User: My minibinder covers a largely helical surface, bordered by strands and loops, on IMP cyclohydrolase from Lentisphaerota.

Target: MYIGRIVAIARTRDGRGAALYRVSSRSFPNRMAQTLADGKTVAIIPKPGFENDIHKNPYIAYNCLRFANRFAIVTNGSHTDPIAIQIEKGIPPRDALANVMLNMDFEHDSLDTPRISAVITPSGDKGWLGIVRRDALLIREFNLNPGQAYYISTYEKNRPSDNQVDNNFTPVNAQQACDFILGQGVFAEFEKPVTAVCAVAKQDGTFEFHSKDC

Starting binder: MSLFEQFAEALKNFFRGNPKKYKKALEFLEELKNGEKSLEEVKEEFEKEFPHDDEYKYMMFLLQQLLND

A model of the two together, with the target as the first chain:
Amino acid sequence: MYIGRIVAIARTRDGRGAALYRVSSRSFPNRMAQTLADGKTVAIIPKPGFENDIHKNPYIAYNCLRFANRFAIVTNGSHTDPIAIQIEKGIPPRDALANVMLNMDFEHDSLDTPRISAVITPSGDKGWLGIVRRDALLIREFNLNPGQAYYISTYEKNRPSDNQVDNNFTPVNAQQACDFILGQGVFAEFEKPVTAVCAVAKQDGTFEFHSKDC
Amino acid sequence: MSLFEQFAEALKNFFRGNPKKYKKALEFLEELKNGEKSLEEVKEEFEKEFPHDDEYKYMMFLLQQLLND
Repeated sequence: MYIGRIVAIARTRDGRGAALYRVSSRSFPNRMAQTLADGKTVAIIPKPGFENDIHKNPYIAYNCLRFANRFAIVTNGSHTDPIAIQIEKGIPPRDALANVMLNMDFEHDSLDTPRISAVITPSGDKGWLGIVRRDALLIREFNLNPGQAYYISTYEKNRPSDNQVDNNFTPVNAQQACDFILGQGVFAEFEKPVTAVCAVAKQDGTFEFHSKDC
Repeated sequence: MSLFEQFAEALKNFFRGNPKKYKKALEFLEELKNGEKSLEEVKEEFEKEFPHDDEYKYMMFLLQQLLND
């Protein structure tokens, strides 16, 4: 099943928060993750030799992972930065997602691509999933038990739901979280993975992060 | 980091594939900040310079946040 890009919020079995992002793409598979010069922002960019793809579709390159006010934020687009700015100003995550996604709307590309977002606390006890589509703006807070991951995608699995869950979230670090969203648990059945970018809280409440290109 | 500096960094990342658009966007925000142009002038120039819907919405969102402190 092809469901497009995926964001997830999760809690490790020992009670640490995780934010997970997966690029799945049929049209622009020649992309990679890159950590920016600040050492804590991760962008999706074209691979070397494919830089002109941005001129074909400007939506394909963006920051996908940022941190603000101890939260980790993953998204599928340019809305990552405004969300982080609002959260840094002290706006609660639910409200930051709603404000930004209402104002920026879905992507006005040929597919009306939804914008998806995830935000997680360092303890993973709370997280938020949000989506803006042509027909809906949906933001939801989740309470997570240890070992749970909730997810949404741009297609098919495109609403925050208690039924979009993996109850056997086994990763204990960001590298394992990347492996997990690329092809383990419920994510094993989803097609066309390109890259993953994941953050997992450490014991001190800061986040480590990792990326893995397919 | 000041709010303006955060917006400048966001603009750089948003226009990473187009340094000319980045410089122009930053110039507009500086002209508004310094009082060299009115809000209406900057809005009209953003619309003309950045006609792509996503570019326009992103710029209007940043402008609105700057004005609201």

Reply: That surface mixes nonpolar target residues, such as Pro82, Ile85 and Met104, with charged neighbours. All structures and binding effects here come from computation, not experiment. Each trial mutates the best binder so far, called the reference.

User: The first trial makes Gly17→Leu, His52→Leu, Tyr58→Met and Gln65→Ser. On the target, the glycine grazes His55, the histidine meets Tyr59, the tyrosine covers Ser78, Pro82 and Met104, and the glutamine hydrogen-bonds to Gln86. True or false: binding weakens.

Reply: True, predicted binding falls sharply, with no reliable pose. Losing the tyrosine ring may contribute.

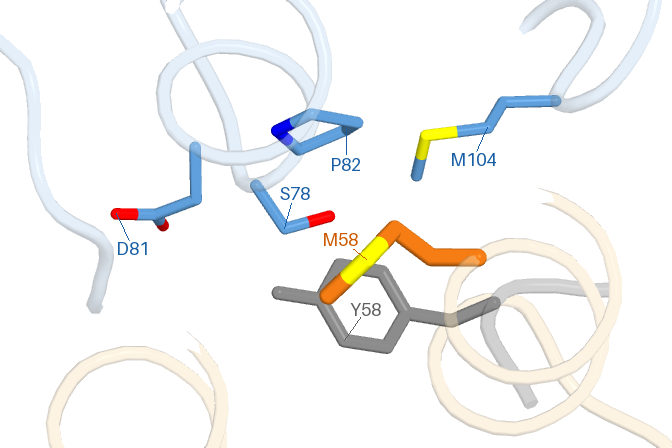
Tyr58→Met near target Ser78, Pro82 and Met104, with the old side chain gray, the new orange and target residues blue. In every panel, a dashed line is a polar contact in that particular model; the text goes by what most predictions agree on, which may be fewer bonds.

User: Do Glu44→Arg, Asp54→Glu, Lys57→Gly and Tyr58→Leu improve binding? Binder Glu44 has no steady partner, while Asp54 and Lys57 form salt bridges with target Arg115 and Asp105, respectively.

Reply: No, modelled binding is much worse, and placement is uncertain. Glycine may destabilise the binder's fourth helix.

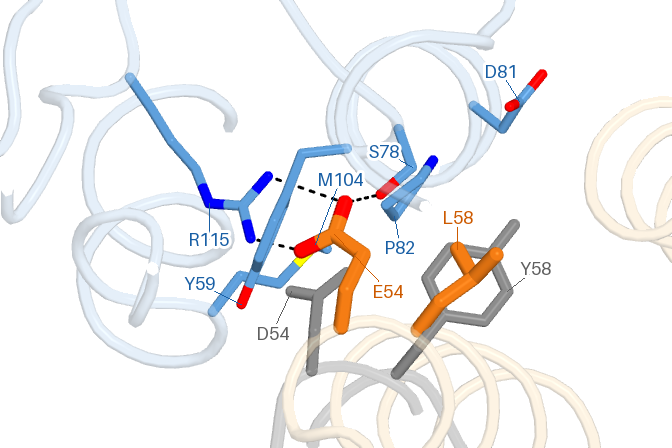
Asp54→Glu and Tyr58→Leu near target Tyr59, Pro82 and Arg115.

User: Would Phe14→Tyr with Arg16→Glu make a stronger or weaker candidate? The phenylalanine touches target Ser78; the arginine lies against target Tyr62 and hydrogen-bonds to Asn63.

Reply: Far weaker, by prediction, with no dependable pose. The added hydroxyl or the reversed charge could be responsible.

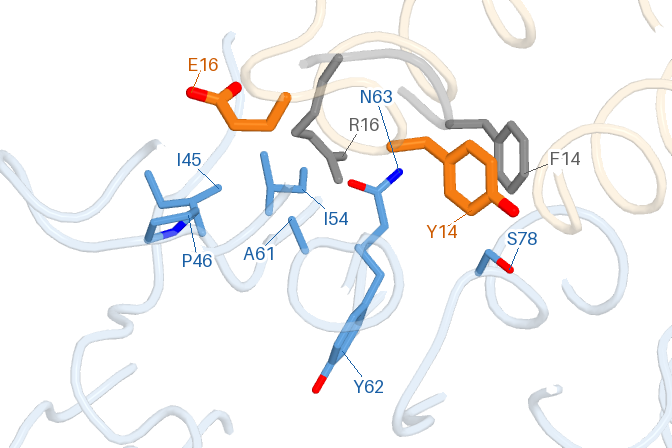
Arg16→Glu and Phe14→Tyr near target Tyr62, Asn63 and Ser78.

User: Comment on Phe7→Gly, Asp54→Thr, Lys57→Leu and Leu62→Gln. Binder Phe7 rests on target Ile85, which binder Leu62 only brushes.

Reply: They strongly disfavour computed binding and leave the pose unresolved, plausibly because a ring and the salt-bridging charges disappear together.

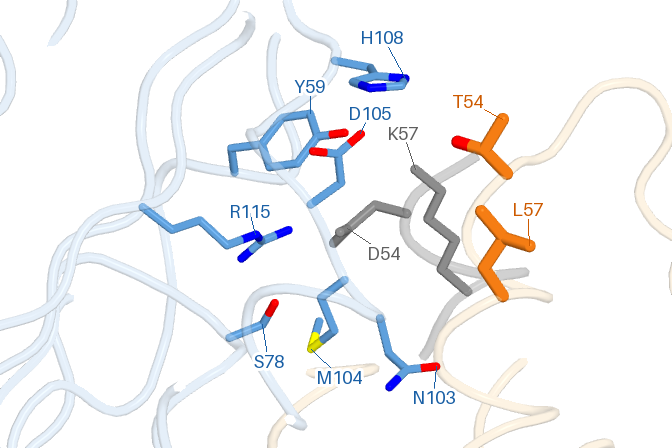
Asp54→Thr and Lys57→Leu, overlaid on the reference pose, near target Asp105 and Arg115.

User: Take Asp54→Glu with Leu62→Ala. The aspartate touches target Tyr59 besides Arg115. True or false: this binds less well than the reference.

Reply: False; it is predicted to bind far better and becomes the reference. Binder Glu54 keeps those partners and adds a hydrogen bond to target Ser78, probably through its longer reach. Binder Ala62 makes no steady contact, while Gln6 now meets target Ile85. Either mutation may contribute.

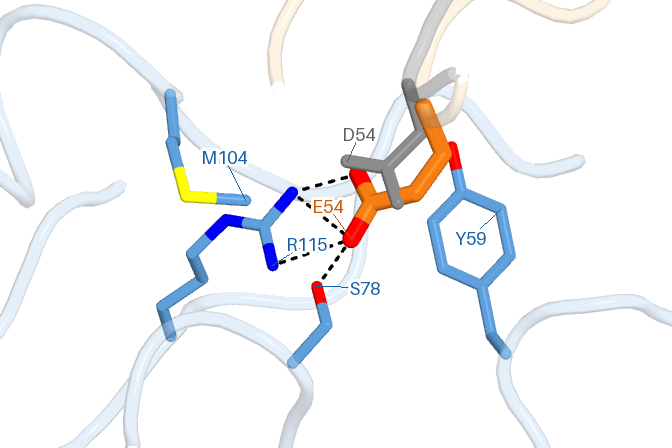
Asp54→Glu near target Tyr59, Ser78 and Arg115.

User: Do Gln6→Gly, Phe14→Leu, Lys57→Tyr and Gln65→Ser help? The current residues contact target Ile85, Ser78, Met104 and Gln86, respectively.

Reply: No, expected binding drops steeply, without a credible pose. One possible cost is the lysine's hydrogen bond to the target Met104 backbone.

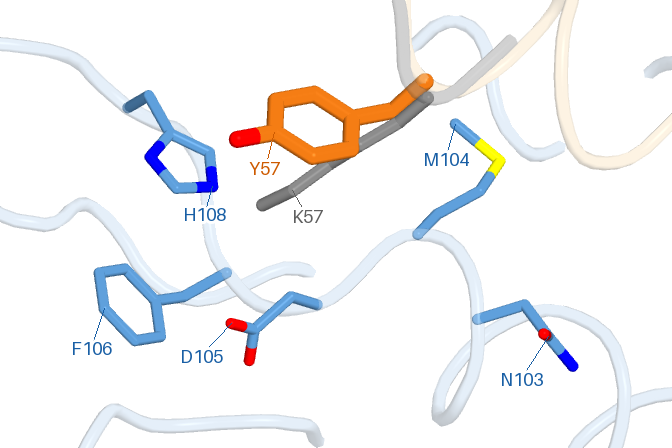
Lys57→Tyr near target Met104, Asp105 and His108.

User: Stronger or weaker with Phe14→Val and Phe61→Tyr? Binder Phe61 nestles among target Pro82, Gln86, Val100 and Asn103.

Reply: Much weaker in the prediction, which cannot place the binder confidently. That niche may resist a hydroxyl, or valine may suit the first helix poorly.

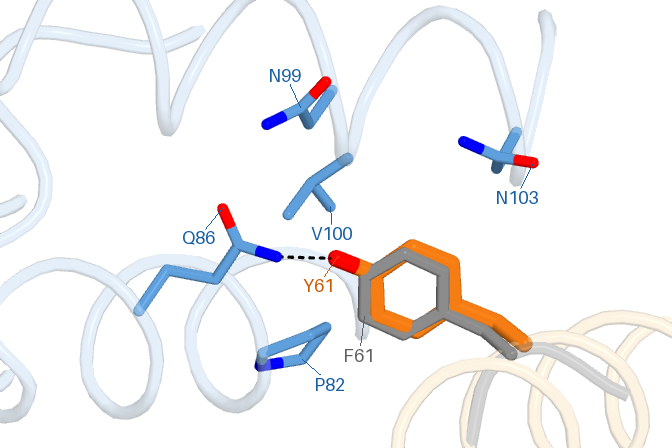
Phe61→Tyr near target Pro82, Gln86, Val100 and Asn103.

User: How do Gln6→Val and Tyr58→Asn affect binding? They replace residues lying on target Ile85 and around Pro82.

Reply: They heavily disfavour it in the model, and no clear pose emerges. Small, polar asparagine probably cannot replace the ring's packing.

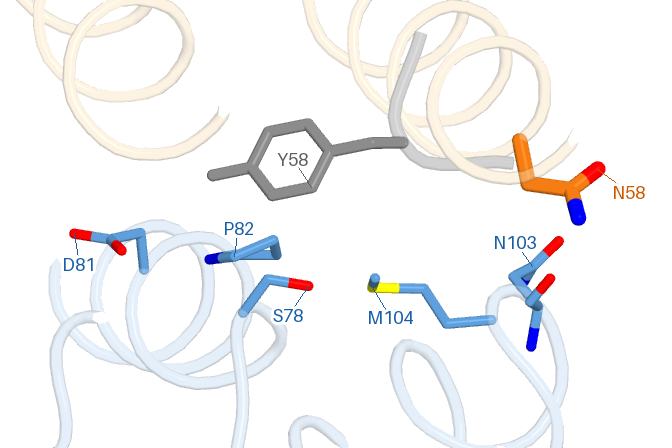
Tyr58→Asn, overlaid on the reference pose, near target Pro82 and Met104.

User: Next come Gln6→Glu and Asn13→Leu; the asparagine skims target Leu36 and Asn63. True or false: binding declines.

Reply: True, the predicted loss is large. Yet binder Glu6 pairs with target Arg66, Leu13 meets target Tyr62 and Asn63, and Tyr58 reaches target Asp81. These gains do not explain the result.

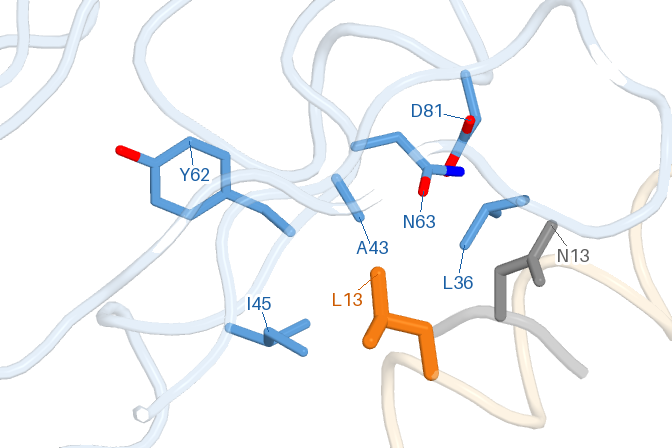
Asn13→Leu near target Leu36, Tyr62 and Asn63.

User: Do Gln6→Lys, Phe7→Tyr, Lys33→Asn and Gln65→Asp improve binding? Binder Gln6 and Phe7 touch target Ile85, Lys33 has no steady partner, and Gln65 bonds to target Gln86.

Reply: Yes, computed binding rises, making this the reference. Those contacts persist, while binder Lys6 and Asp65 add salt bridges to target Glu88 and Lys89. Charge complementarity likely helps, although binder Lys57 loses its bond to the target backbone.

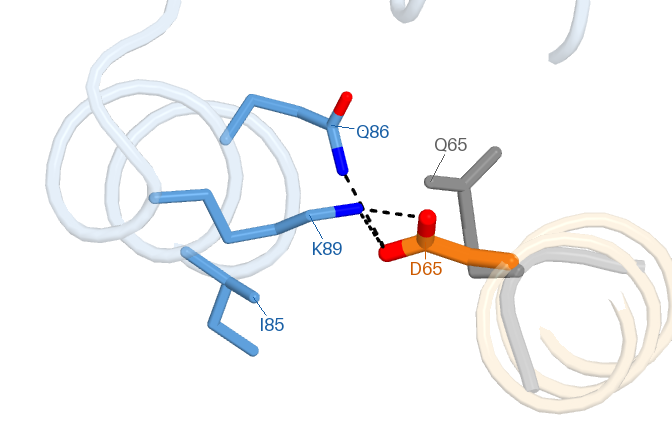
Gln65→Asp near target Gln86 and Lys89.

User: Would Asn13→Ser, Glu30→Lys, Tyr58→Phe and Gln64→Asp be stronger or weaker? The asparagine grazes target Asn63, the tyrosine covers target Ser78, Pro82 and Met104, and the others lack steady contacts.

Reply: Stronger, the prediction suggests, so this becomes the reference. Binder Ser13 hydrogen-bonds to target Asn63, and Phe58 keeps the ring's contacts while adding target Asp81. The hydroxyl seems dispensable, though no mutation is tested alone.

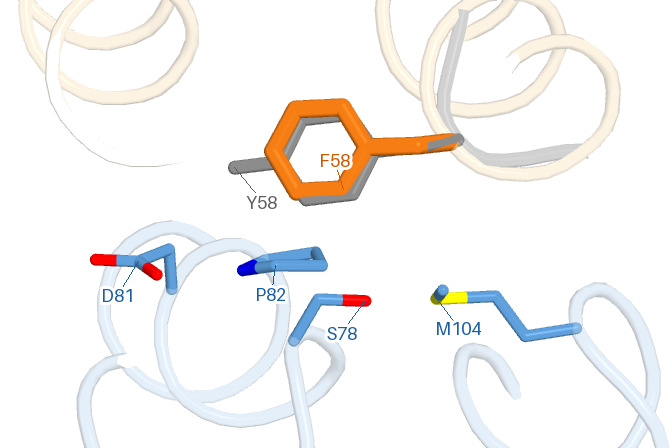
Tyr58→Phe near target Ser78, Asp81, Pro82 and Met104.

User: Comment on Leu3→Gln, Lys6→Arg, Ser13→Thr and His52→Leu. The leucine brushes target Ile85 and Lys89; the histidine now touches target Pro58 and Tyr59.

Reply: They strongly disfavour predicted binding. Binder Arg6 and Thr13 preserve the polar links, but Leu52 misses target Tyr59, and binder Lys57 sits near target Arg115. Lost packing and charge repulsion may both matter.

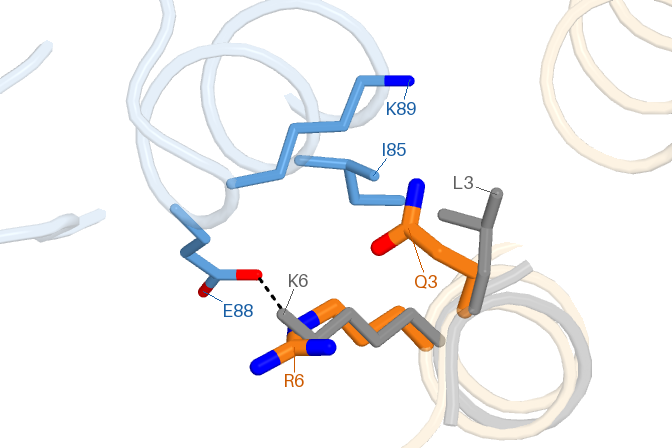
Lys6→Arg and Leu3→Gln near target Ile85, Glu88 and Lys89.

User: Consider Leu3→Ile, Tyr7→Ser, Arg16→Ala and Phe61→Tyr. Binder Tyr7 leans on target Ile85, and Arg16 bonds to target Asn63. True or false: binding suffers.

Reply: True, modelled binding is far poorer, with no trustworthy pose. The shortened side chains may surrender those contacts, and a hydroxyl at 61 is again suspect.

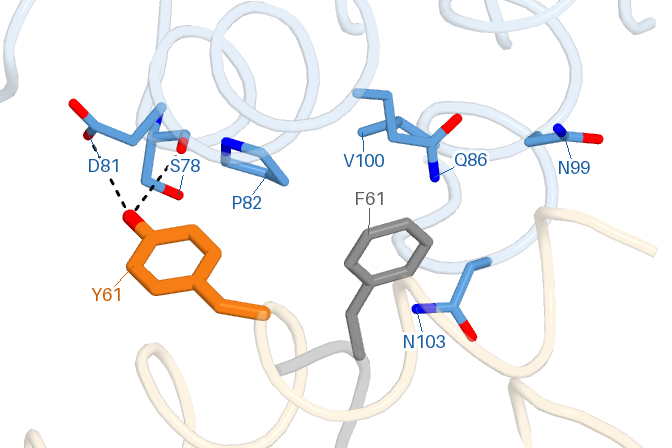
Phe61→Tyr near target Pro82, Val100 and Asn103.

User: Do Arg16→Tyr, Asn18→Phe, Glu54→His and Phe58→Leu help? The asparagine lightly touches target His55, and the glutamate bonds to target Ser78 and Arg115.

Reply: No, predicted binding is worse. Binder Tyr16 and Phe18 gain packing around target Ile54, but the glutamate's bonds vanish, Leu58 covers less, and binder His52 and Asp53 lose contacts. The new packing apparently cannot compensate.

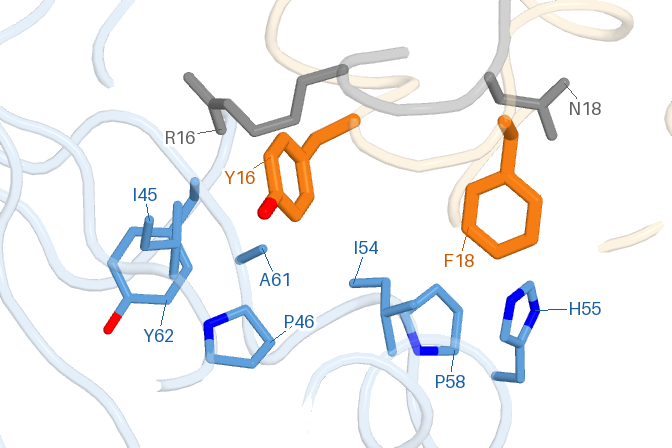
Arg16→Tyr and Asn18→Phe near target Ile45, Ile54 and His55.

User: Stronger or weaker with Arg16→Glu and Phe58→Ile, which face target Asn63 and the Pro82 patch?

Reply: Far weaker, as computed, without a settled pose. Branched isoleucine may fit poorly where a flat ring lies, though the charge reversal could also hurt.

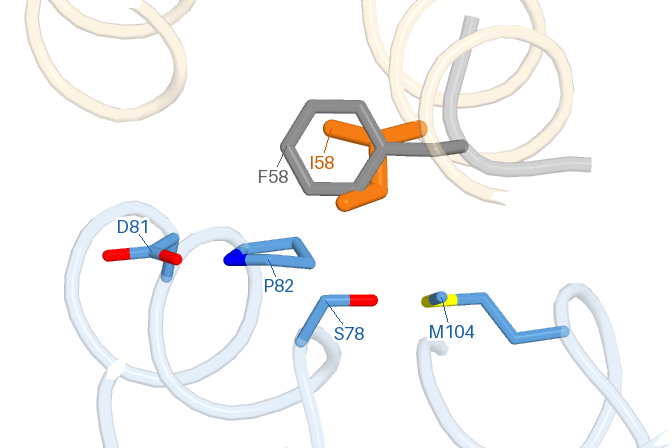
Phe58→Ile near target Asp81, Pro82 and Met104.

User: Assess Lys6→Gln, Tyr7→Phe, Glu54→Asp and Asp65→Glu. The current residues contact target Glu88, Ile85, Arg115 and Lys89, respectively.

Reply: They greatly disfavour expected binding, leaving placement doubtful. The acids keep their charge, so side-chain length may matter alongside the lost lysine.

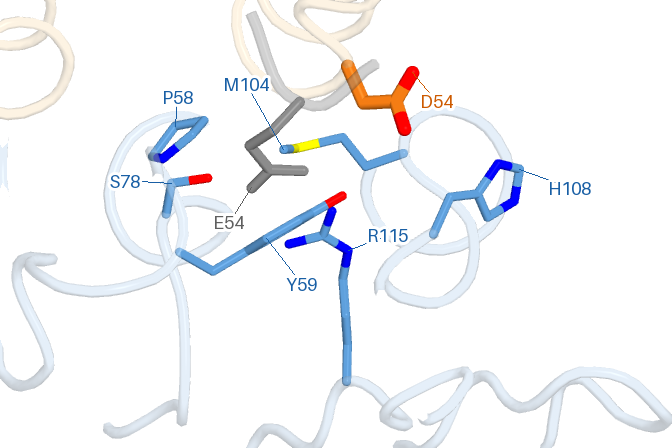
Glu54→Asp, overlaid on the reference pose, near target Ser78 and Arg115.

User: Take Asp53→Leu, Glu54→Ala, Phe58→Arg and Phe61→Tyr. The aspartate hydrogen-bonds to target His108. True or false: this trails the reference.

Reply: True, by a wide predicted margin, with no convincing pose. Removing the acids and putting charge against nonpolar surface are both plausible costs.

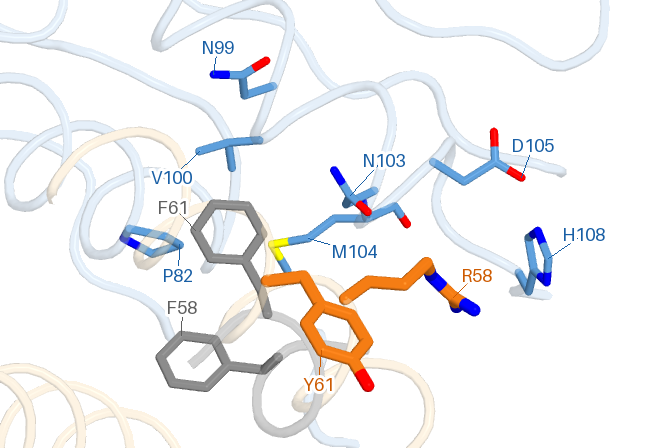
Phe58→Arg and Phe61→Tyr, overlaid on the reference pose, near target Pro82, Val100 and Met104.

User: Do Leu3→Met, Gly17→Pro, Glu54→Arg and Glu55→Lys improve binding? Binder Glu54 pairs with target Arg115, while Glu55 just reaches target Pro58.

Reply: No, modelled binding is much worse, and the pose is unclear. Arginine at 54 would probably repel target Arg115.

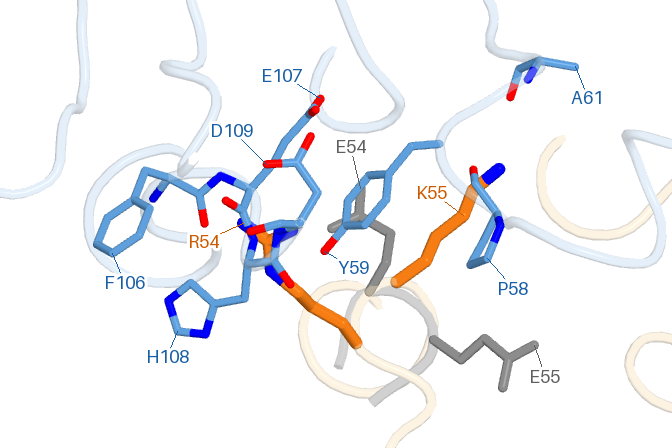
Glu54→Arg and Glu55→Lys, overlaid on the reference pose, near target Pro58, Tyr59 and His108.

User: Which design is best overall, and what does this target want?

Reply: The eleventh trial's design, which also carries the fifth and tenth trials' mutations, is predicted to bind far better than the start, with a confidently modelled interface.

Final binder: MSLFEKYAEALKSFFRGNPKKYKKALEFLKELNNGEKSLEEVKEEFEKEFPHDEEYKFMMFALDDLLND

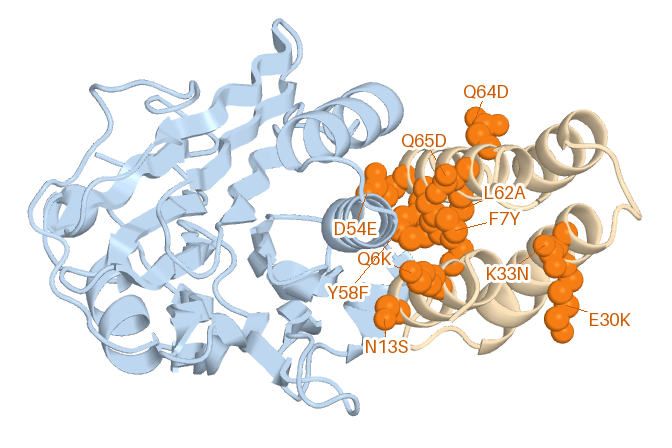
The final complex, with the target pale blue, the binder pale orange and side chains that differ from the start as orange spheres.

The predictions favour an aromatic centre: binder Phe58 and Phe61 over target Pro82, Val100 and Met104, flanked by binder Phe14 on target Ser78 and a ring at 7 on target Ile85.

Around it, they favour matched charges, with binder Glu54, Lys6 and Asp65 facing target Arg115, Glu88 and Lys89, respectively. Binder Ser13 and Arg16 supply hydrogen bonds to target Asn63, as binder Asp53 and Lys57 do to target His108, while binder His52 rests on target Pro58 and Tyr59.

They disfavour designs with a nonaromatic residue at 58, tyrosine at 61, no acid at 54, or replacements at 14, 16 or 57. Because the mutations always come in groups, each of these preferences remains an inference.